Editing a minibinder against a DUF2267 domain-containing protein

The binder covered a mostly helical surface of the target, a DUF2267 domain-containing protein from Candidatus Gottesmanbacteria, where aliphatic and aromatic side chains lay alongside several glutamates. All structures were predicted, and each edit's effect on binding was computed from the modelled interface rather than measured.

Target sequence: MEEKLRAIVTKIEASTLKDADKEELYATISEGLQATVWPVLLKYMPKEELEFLAADPKSRVTVESYAKLIEDTIKDGVALKEIEGLMNKVLEEVDKALIQEGMK

Starting binder, 71 residues in three helices: MSDLSPPPRALLEQIIRILRFFRRRGRSSRRARRIFEAFLRDVAEAGGDPERLLEAYERYVQAVEAARAAQ

Predicted complex (target, then binder):
């Protein structure tokens, strides 16, 4: 993952994109990665925690709180490897999209 | 060796660092935040059903890519 992170950041920062466009691109990548983590988190989350979140998701799950939720929920090395695999796939697709935009 | 490839703490820290890195450098649009909130709602409504969770994930990814392409 770190190698793919470095490749993506290098391409973005070397590009001619304006700062605002770079910020939007980083936000898009962030949202894609968050979407990757949630399926695994939900697969391993105890039913009680899922029911708690389901009662009021807008109030109880925020973009900033999900990192803590990952820390509290994911204690299984299998789950962490699954997240790593899915995140690597997202980063790989992002890198390919950047290349298609001409950011070699 | 499924359970004792444990760099689980190191891997967990790497996952969280990467998630935070992009989040801190990015500035989400209102549209992007609404797409993410819809994903969380789909997840909550899935009730732990793996197939519905996968559908929610695929819908979220497609919505993010569609929003990006509209620019």
């Amino acid at each position: 993952m770190e190698e793919k992170l470095r490749a993506i950041v290098t391409k973005i920062e070397a590009s001619t994109l304006k700062d605002a466009d770079k910020e939007e691109l980083y936000a898009t990548i962030s949202e894609g990665l968050q979407a990757t983590v949630w399926p695994v988190l939900l697969k391993y989350m105890p039913k009680e925690e899922l029911e708690f979140l389901a009662a009021d998701p807008k109030s109880r799950v925020t973009v900033e709180s999900y990192a803590k939720l990952i820390e509290d929920t994911i204690k299984d090395g299998v789950a962490l490897k699954e997240i790593e695999g899915l995140m690597n796939k997202v980063l790989e697709e992002v890198d390919k999209a950047l290349i298609q935009e001409g950011m070699k | 060796m499924s359970d004792l490839s444990p760099p689980p703490r190191a891997l967990l820290e790497q996952i969280i660092r990467i998630l935070r890195f992009f989040r801190r450098r990015g500035r989400s649009s209102r549209r992007a935040r609404r797409i993410f909130e819809a994903f969380l709602r789909d997840v909550a409504e899935a009730g732990g059903d793996p197939e519905r969770l996968l559908e929610a994930y695929e819908r979220y990814v497609q919505a993010v890519e569609a929003a990006r392409a509209a620019q």

Each trial edited the best design so far, called the parent.

Trial 1, Arg17→Lys in helix 1, was predicted to be neutral. Lysine kept the salt bridge that arginine had made with target Glu2, suggesting that either positive side chain could serve. The parent was kept.

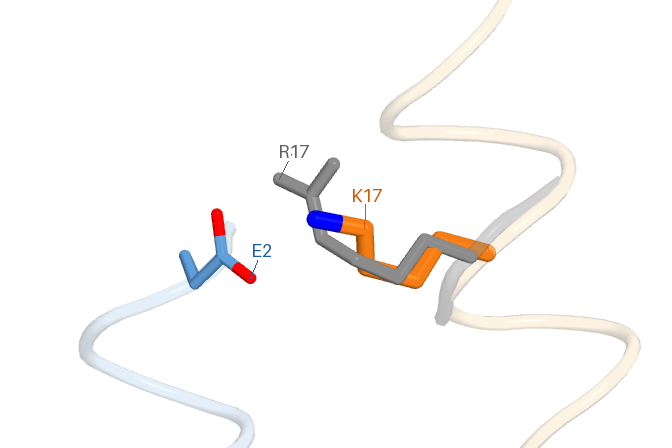
Arg17→Lys beside target Glu2, with the old side chain gray, the new one orange and the target blue. Throughout, dashed lines are the polar contacts of just the one model drawn; the description keeps to bonds found in a majority of the models.

Trial 2, Arg27→Glu in helix 1, ranked worse. Arginine had made a salt bridge and a backbone hydrogen bond with target Glu23. The variant could not be placed reliably, perhaps because the edit brought like charges together.

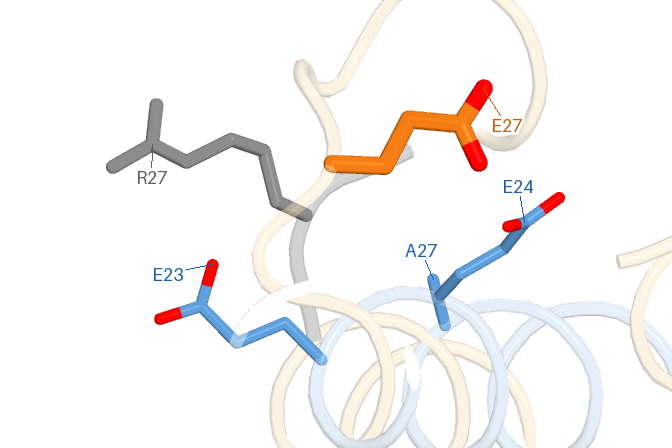
Arg27→Glu laid onto the parent's pose, with target Glu23, Glu24 and Ala27.

Trial 3 combined Leu12→Phe and Phe22→Asn in helix 1 and was expected to reduce affinity. Leu12 had touched target Ile70, Glu71 and Leu80, while Phe22 had nestled among target Leu5, Ile8, Tyr26, Ile29 and Leu33. The new pose was uncertain. A small polar amide seemed ill suited to that hydrophobic pocket, although the edits were not separated.

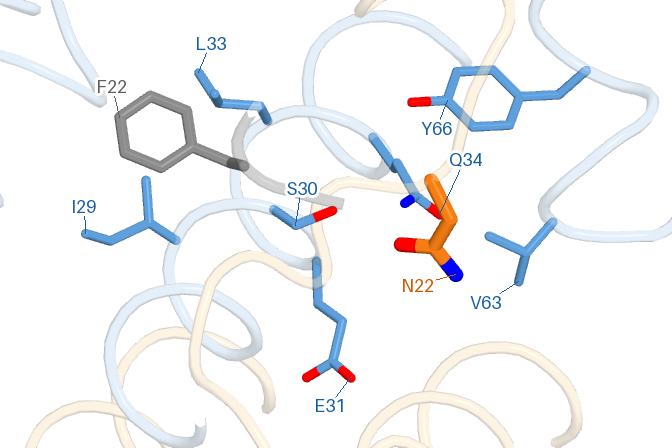
Phe22→Asn laid onto the parent's pose, near target Ile29, Ser30, Leu33 and Tyr66.

In trial 4, Arg25→Trp in helix 1 and Gly48→Met in a loop were predicted to be deleterious. Arg25 had rested against target Tyr26, and Gly48 had grazed target Lys47 and Leu50. No dependable pose emerged, so either the bulky indole or the loss of a flexible glycine could have been responsible.

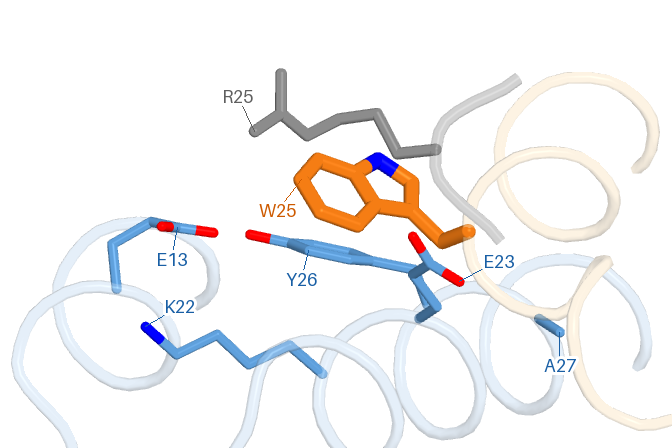
Arg25→Trp laid onto the parent's pose, near target Glu13, Glu23 and Tyr26.

Trial 5 paired the loop edit Ser5→Tyr with Phe22→Trp and ranked worse. Ser5 had only brushed target Lys81, whereas Phe22 had been closely surrounded. The variant's placement was unclear. Tryptophan may have been too large for the pocket, but an effect of the tyrosine could not be excluded.

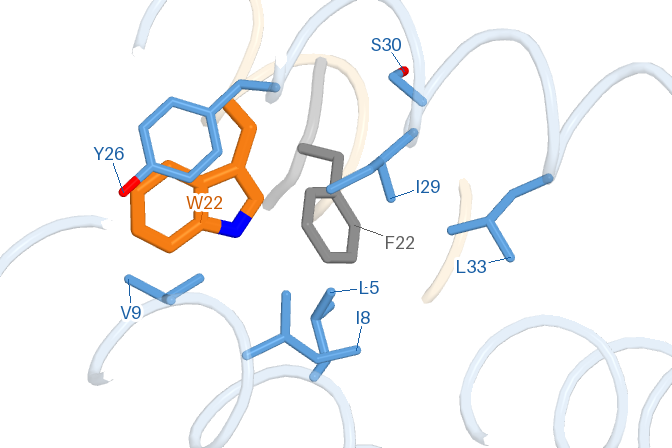
Phe22→Trp among target Leu5, Ile8, Tyr26, Ile29 and Leu33.

Trial 6, Glu37→Ala and Val43→Ile in helix 2, ranked about level with the parent and was not kept. Alanine gave up a marginal contact with target Lys58, and neither side chain at position 43 engaged the target steadily, so there was apparently little to gain or lose.

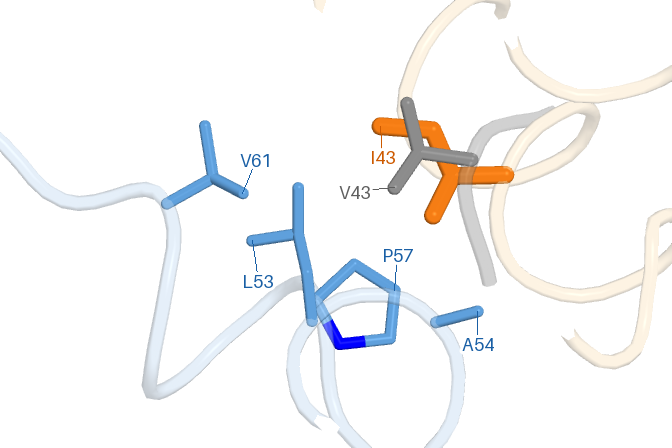
Val43→Ile near target Leu53, Ala54, Pro57 and Val61, with the parent laid onto the new pose.

Trial 7, Pro8→Glu early in helix 1, was predicted to be beneficial. Proline had scarcely reached target Leu80, but glutamate packed against it, plausibly through its methylene groups. Binder Leu4 also gained contacts with target Lys75 and Asp76, though binder Ser28 lost a hydrogen bond to target Glu31. Removing the rigid proline may have let the N-terminal stretch settle closer. This design became the parent.

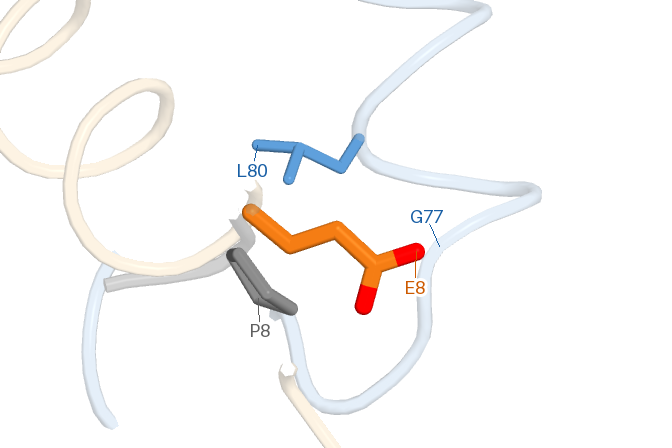
Pro8→Glu beside target Gly77 and Leu80.

Trial 8, Leu11→Phe in helix 1 with Arg41→Leu in helix 2, ranked far worse. Leu11 had lain against target Leu80 and Glu84, while Arg41 had hardly touched target Ala54. The variant had no reliable pose. A rigid ring might have crowded position 11, though the loss belonged to the pair.

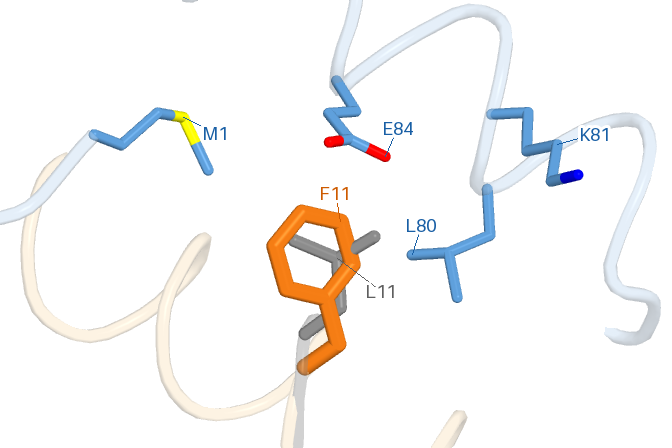
Leu11→Phe with target Met1, Leu80, Lys81 and Glu84.

In trial 9, Phe39→Ala in helix 2 was expected to reduce affinity sharply. The phenyl ring had packed against target Trp38 and Leu42, and without it the binder could not be placed with confidence. A methyl group was probably too small to cover that hydrophobic patch.

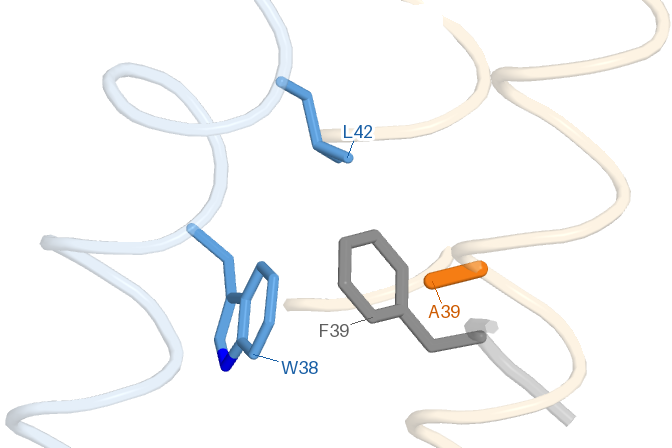
Phe39→Ala beside target Trp38 and Leu42.

Trial 10, Leu4→Tyr in the N-terminal loop with Leu12→Phe, was predicted to be neutral and was set aside. Position 4 exchanged target Lys75 and Asp76 for Glu71, Leu80 and a hydrogen bond to the Ile74 backbone. Phe12 kept target Glu71 and Leu80 and added Ala67 and Ile70. Its tolerance here pointed to Phe22→Asn as the likelier problem in trial 3.

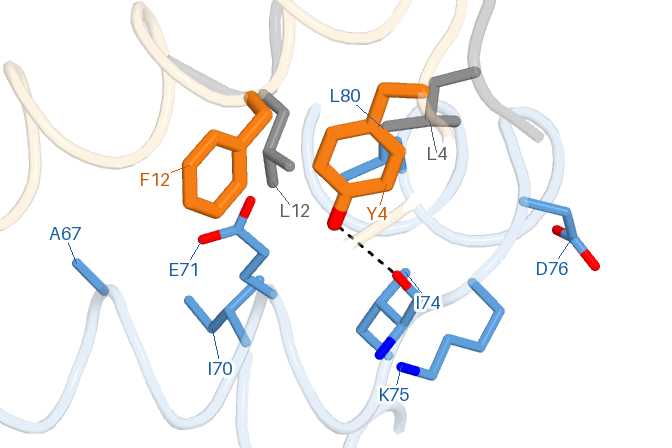
Leu4→Tyr and Leu12→Phe with target Ile70, Glu71, Ile74 and Leu80.

In trial 11, Arg25→Met and Gly26→Met in helix 1 left the ranking essentially unchanged, and the parent stayed. Met25 preserved the contact with target Tyr26, and Met26 reached target Ser30 and Gln34 where glycine had made little contact. Binder Phe22, however, lost target Ile8, Tyr26 and Leu91, which may have cancelled the gain.

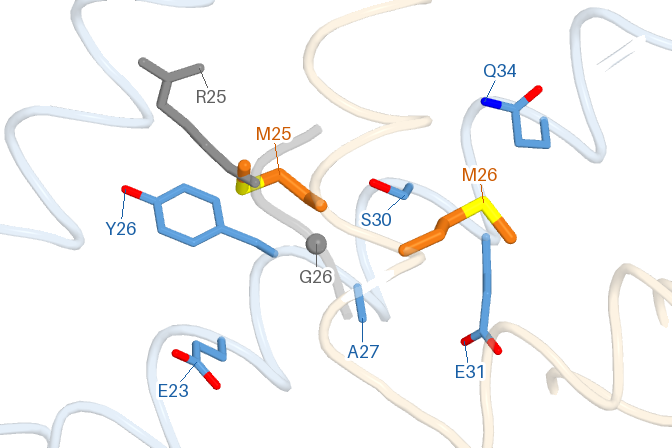
Arg25→Met and Gly26→Met near target Tyr26, Ser30 and Gln34.

Trial 12 joined Ile15→Asn in helix 1 to Gly47→Lys in a loop and was predicted to be strongly deleterious. Ile15 had sat against target Met1, Ile83 and Met87, and the backbone of binder Gly47 had hydrogen-bonded to target Lys47. The new pose was unresolved. Burying an amide and placing lysine near lysine were both plausible costs.

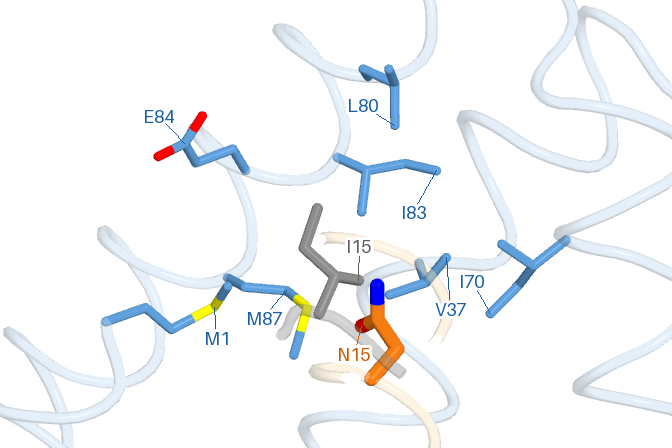
Ile15→Asn among target Met1, Leu80, Ile83 and Met87.

Trial 13, Ile16→Leu in helix 1 and Arg68→Phe in helix 3, ranked much like the parent and was not carried forward. Leu16 retained target Ala67 and Glu71 and added Ile70, while Phe68 retained target Thr28 and added Gly32. Losses elsewhere, including binder Glu8 against target Leu80, may have offset the extra packing.

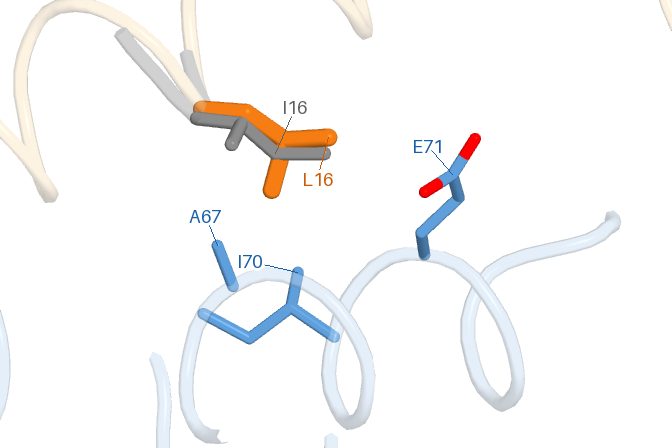
Ile16→Leu with target Ala67, Ile70 and Glu71.

Trial 14, Ile18→Glu in helix 1, was expected to reduce affinity greatly. Isoleucine had packed against target Met1 and Met87, and the variant found no convincing pose. The likely cause was the cost of stripping water from a carboxylate among nonpolar side chains.

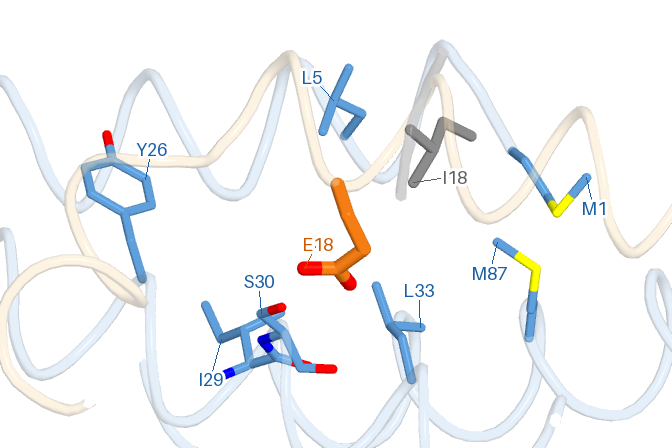
Ile18→Glu laid onto the parent's pose, near target Met1, Leu5 and Met87.

In trial 15, the loop edit Asp3→Arg and Phe36→Val in helix 2 were predicted to be neutral, and neither was kept. Position 3 still only skimmed target Lys75. Valine lost the ring's packing against target Trp38 and Val61 and merely brushed Gln34. New polar contacts from binder Ser29 and Arg31 to target Glu24 may have compensated.

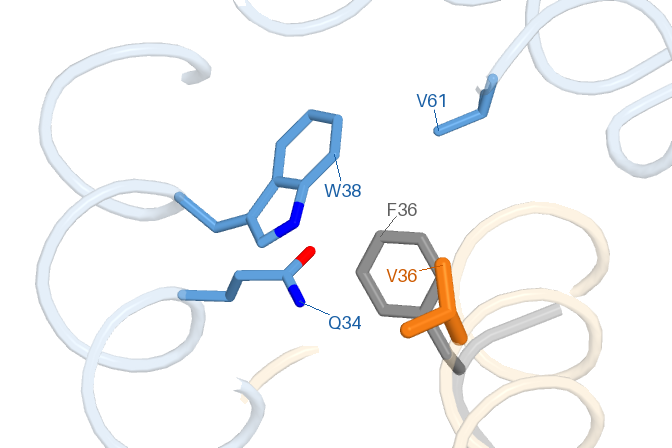
Phe36→Val with target Gln34, Trp38 and Val61.

Trial 16, Gly26→Ala in helix 1 with Ser28→Gly in the following loop, ranked better. Both positions had made only glancing contacts. Now Ala26 packed against target Ala27, the Gly28 backbone hydrogen-bonded to target Glu23, and binder Ser29 and Arg31 engaged target Glu24. Alanine may have steadied the helix while glycine eased the turn. Both passed into the new parent.

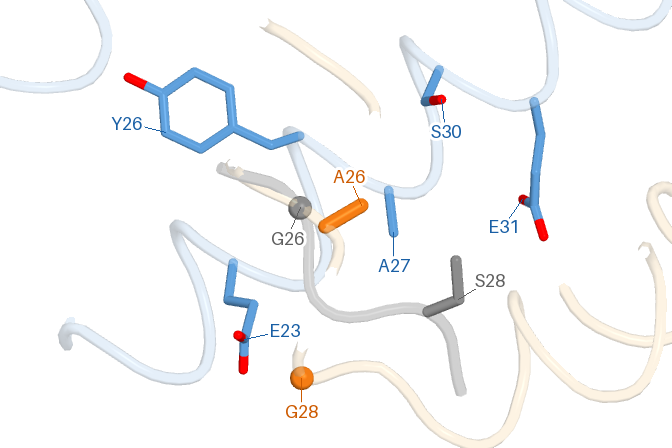
Gly26→Ala and Ser28→Gly near target Glu23, Ala27 and Glu31.

Trial 17, Leu11→Met with Tyr57→Ser in helix 3, was expected to enhance affinity greatly, and both edits were kept. Met11 touched target Leu80 and Glu84, as leucine had. Ser57 stayed against target Pro39 but lost tyrosine's packing and hydrogen bond with target Ala35. Elsewhere, binder Leu4 reached target Leu80 and binder Gln14 bonded to the target Glu2 backbone. The contacts did not readily explain so large a gain or show which edit mattered.

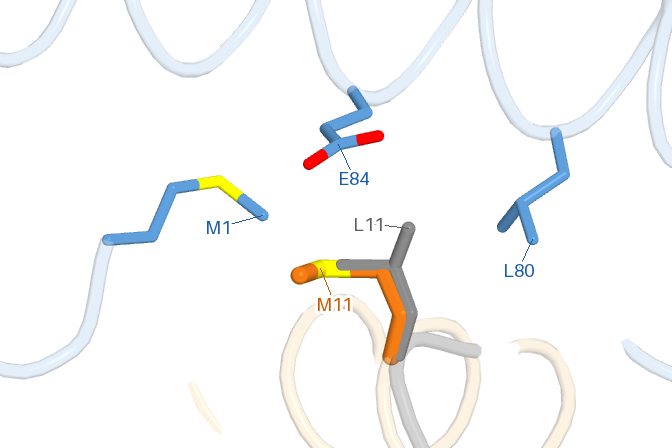
Leu11→Met with target Met1, Leu80 and Glu84.

The best design was that of trial 17, carrying Pro8→Glu, Leu11→Met, Gly26→Ala, Ser28→Gly and Tyr57→Ser. It ranked far better than the start, with a confidently predicted interface.

Final sequence: MSDLSPPERAMLEQIIRILRFFRRRARGSRRARRIFEAFLRDVAEAGGDPERLLEASERYVQAVEAARAAQ

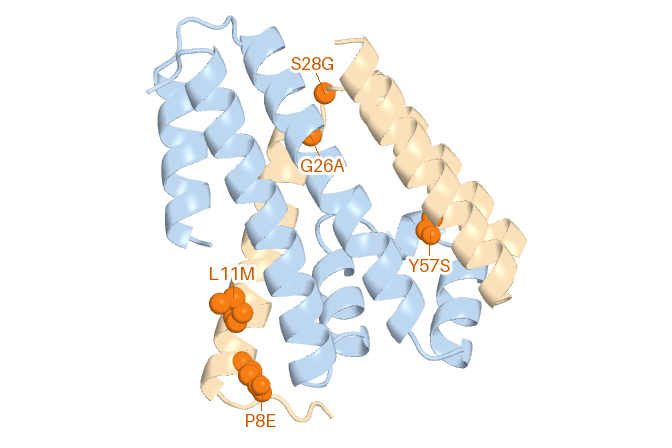
The final complex, with the target pale blue, the binder pale orange and the changed side chains as orange spheres.

The predictions favored a hydrophobic face on binder helix 1, with Ile15 and Ile18 against target Met1 and Met87, and Phe22 in the pocket lined by target Leu5, Tyr26, Ile29 and Leu33. On helix 2 they favored a large nonpolar side chain at 39 against target Trp38 and Leu42, whereas the ring at 36 appeared dispensable. Positions 12 and 16 accepted other hydrophobic residues.

Around that core, the favored binder had glutamate rather than proline at 8, a positive residue at 17 facing target Glu2, Ala26 together with Gly28, and Met11 together with Ser57. The clearest things to avoid were glutamate at 18 or 27 and alanine at 39. Asparagine at 15 or 22, tryptophan at 22 or 25 and phenylalanine at 11 were also disfavored, though each was seen only alongside another edit.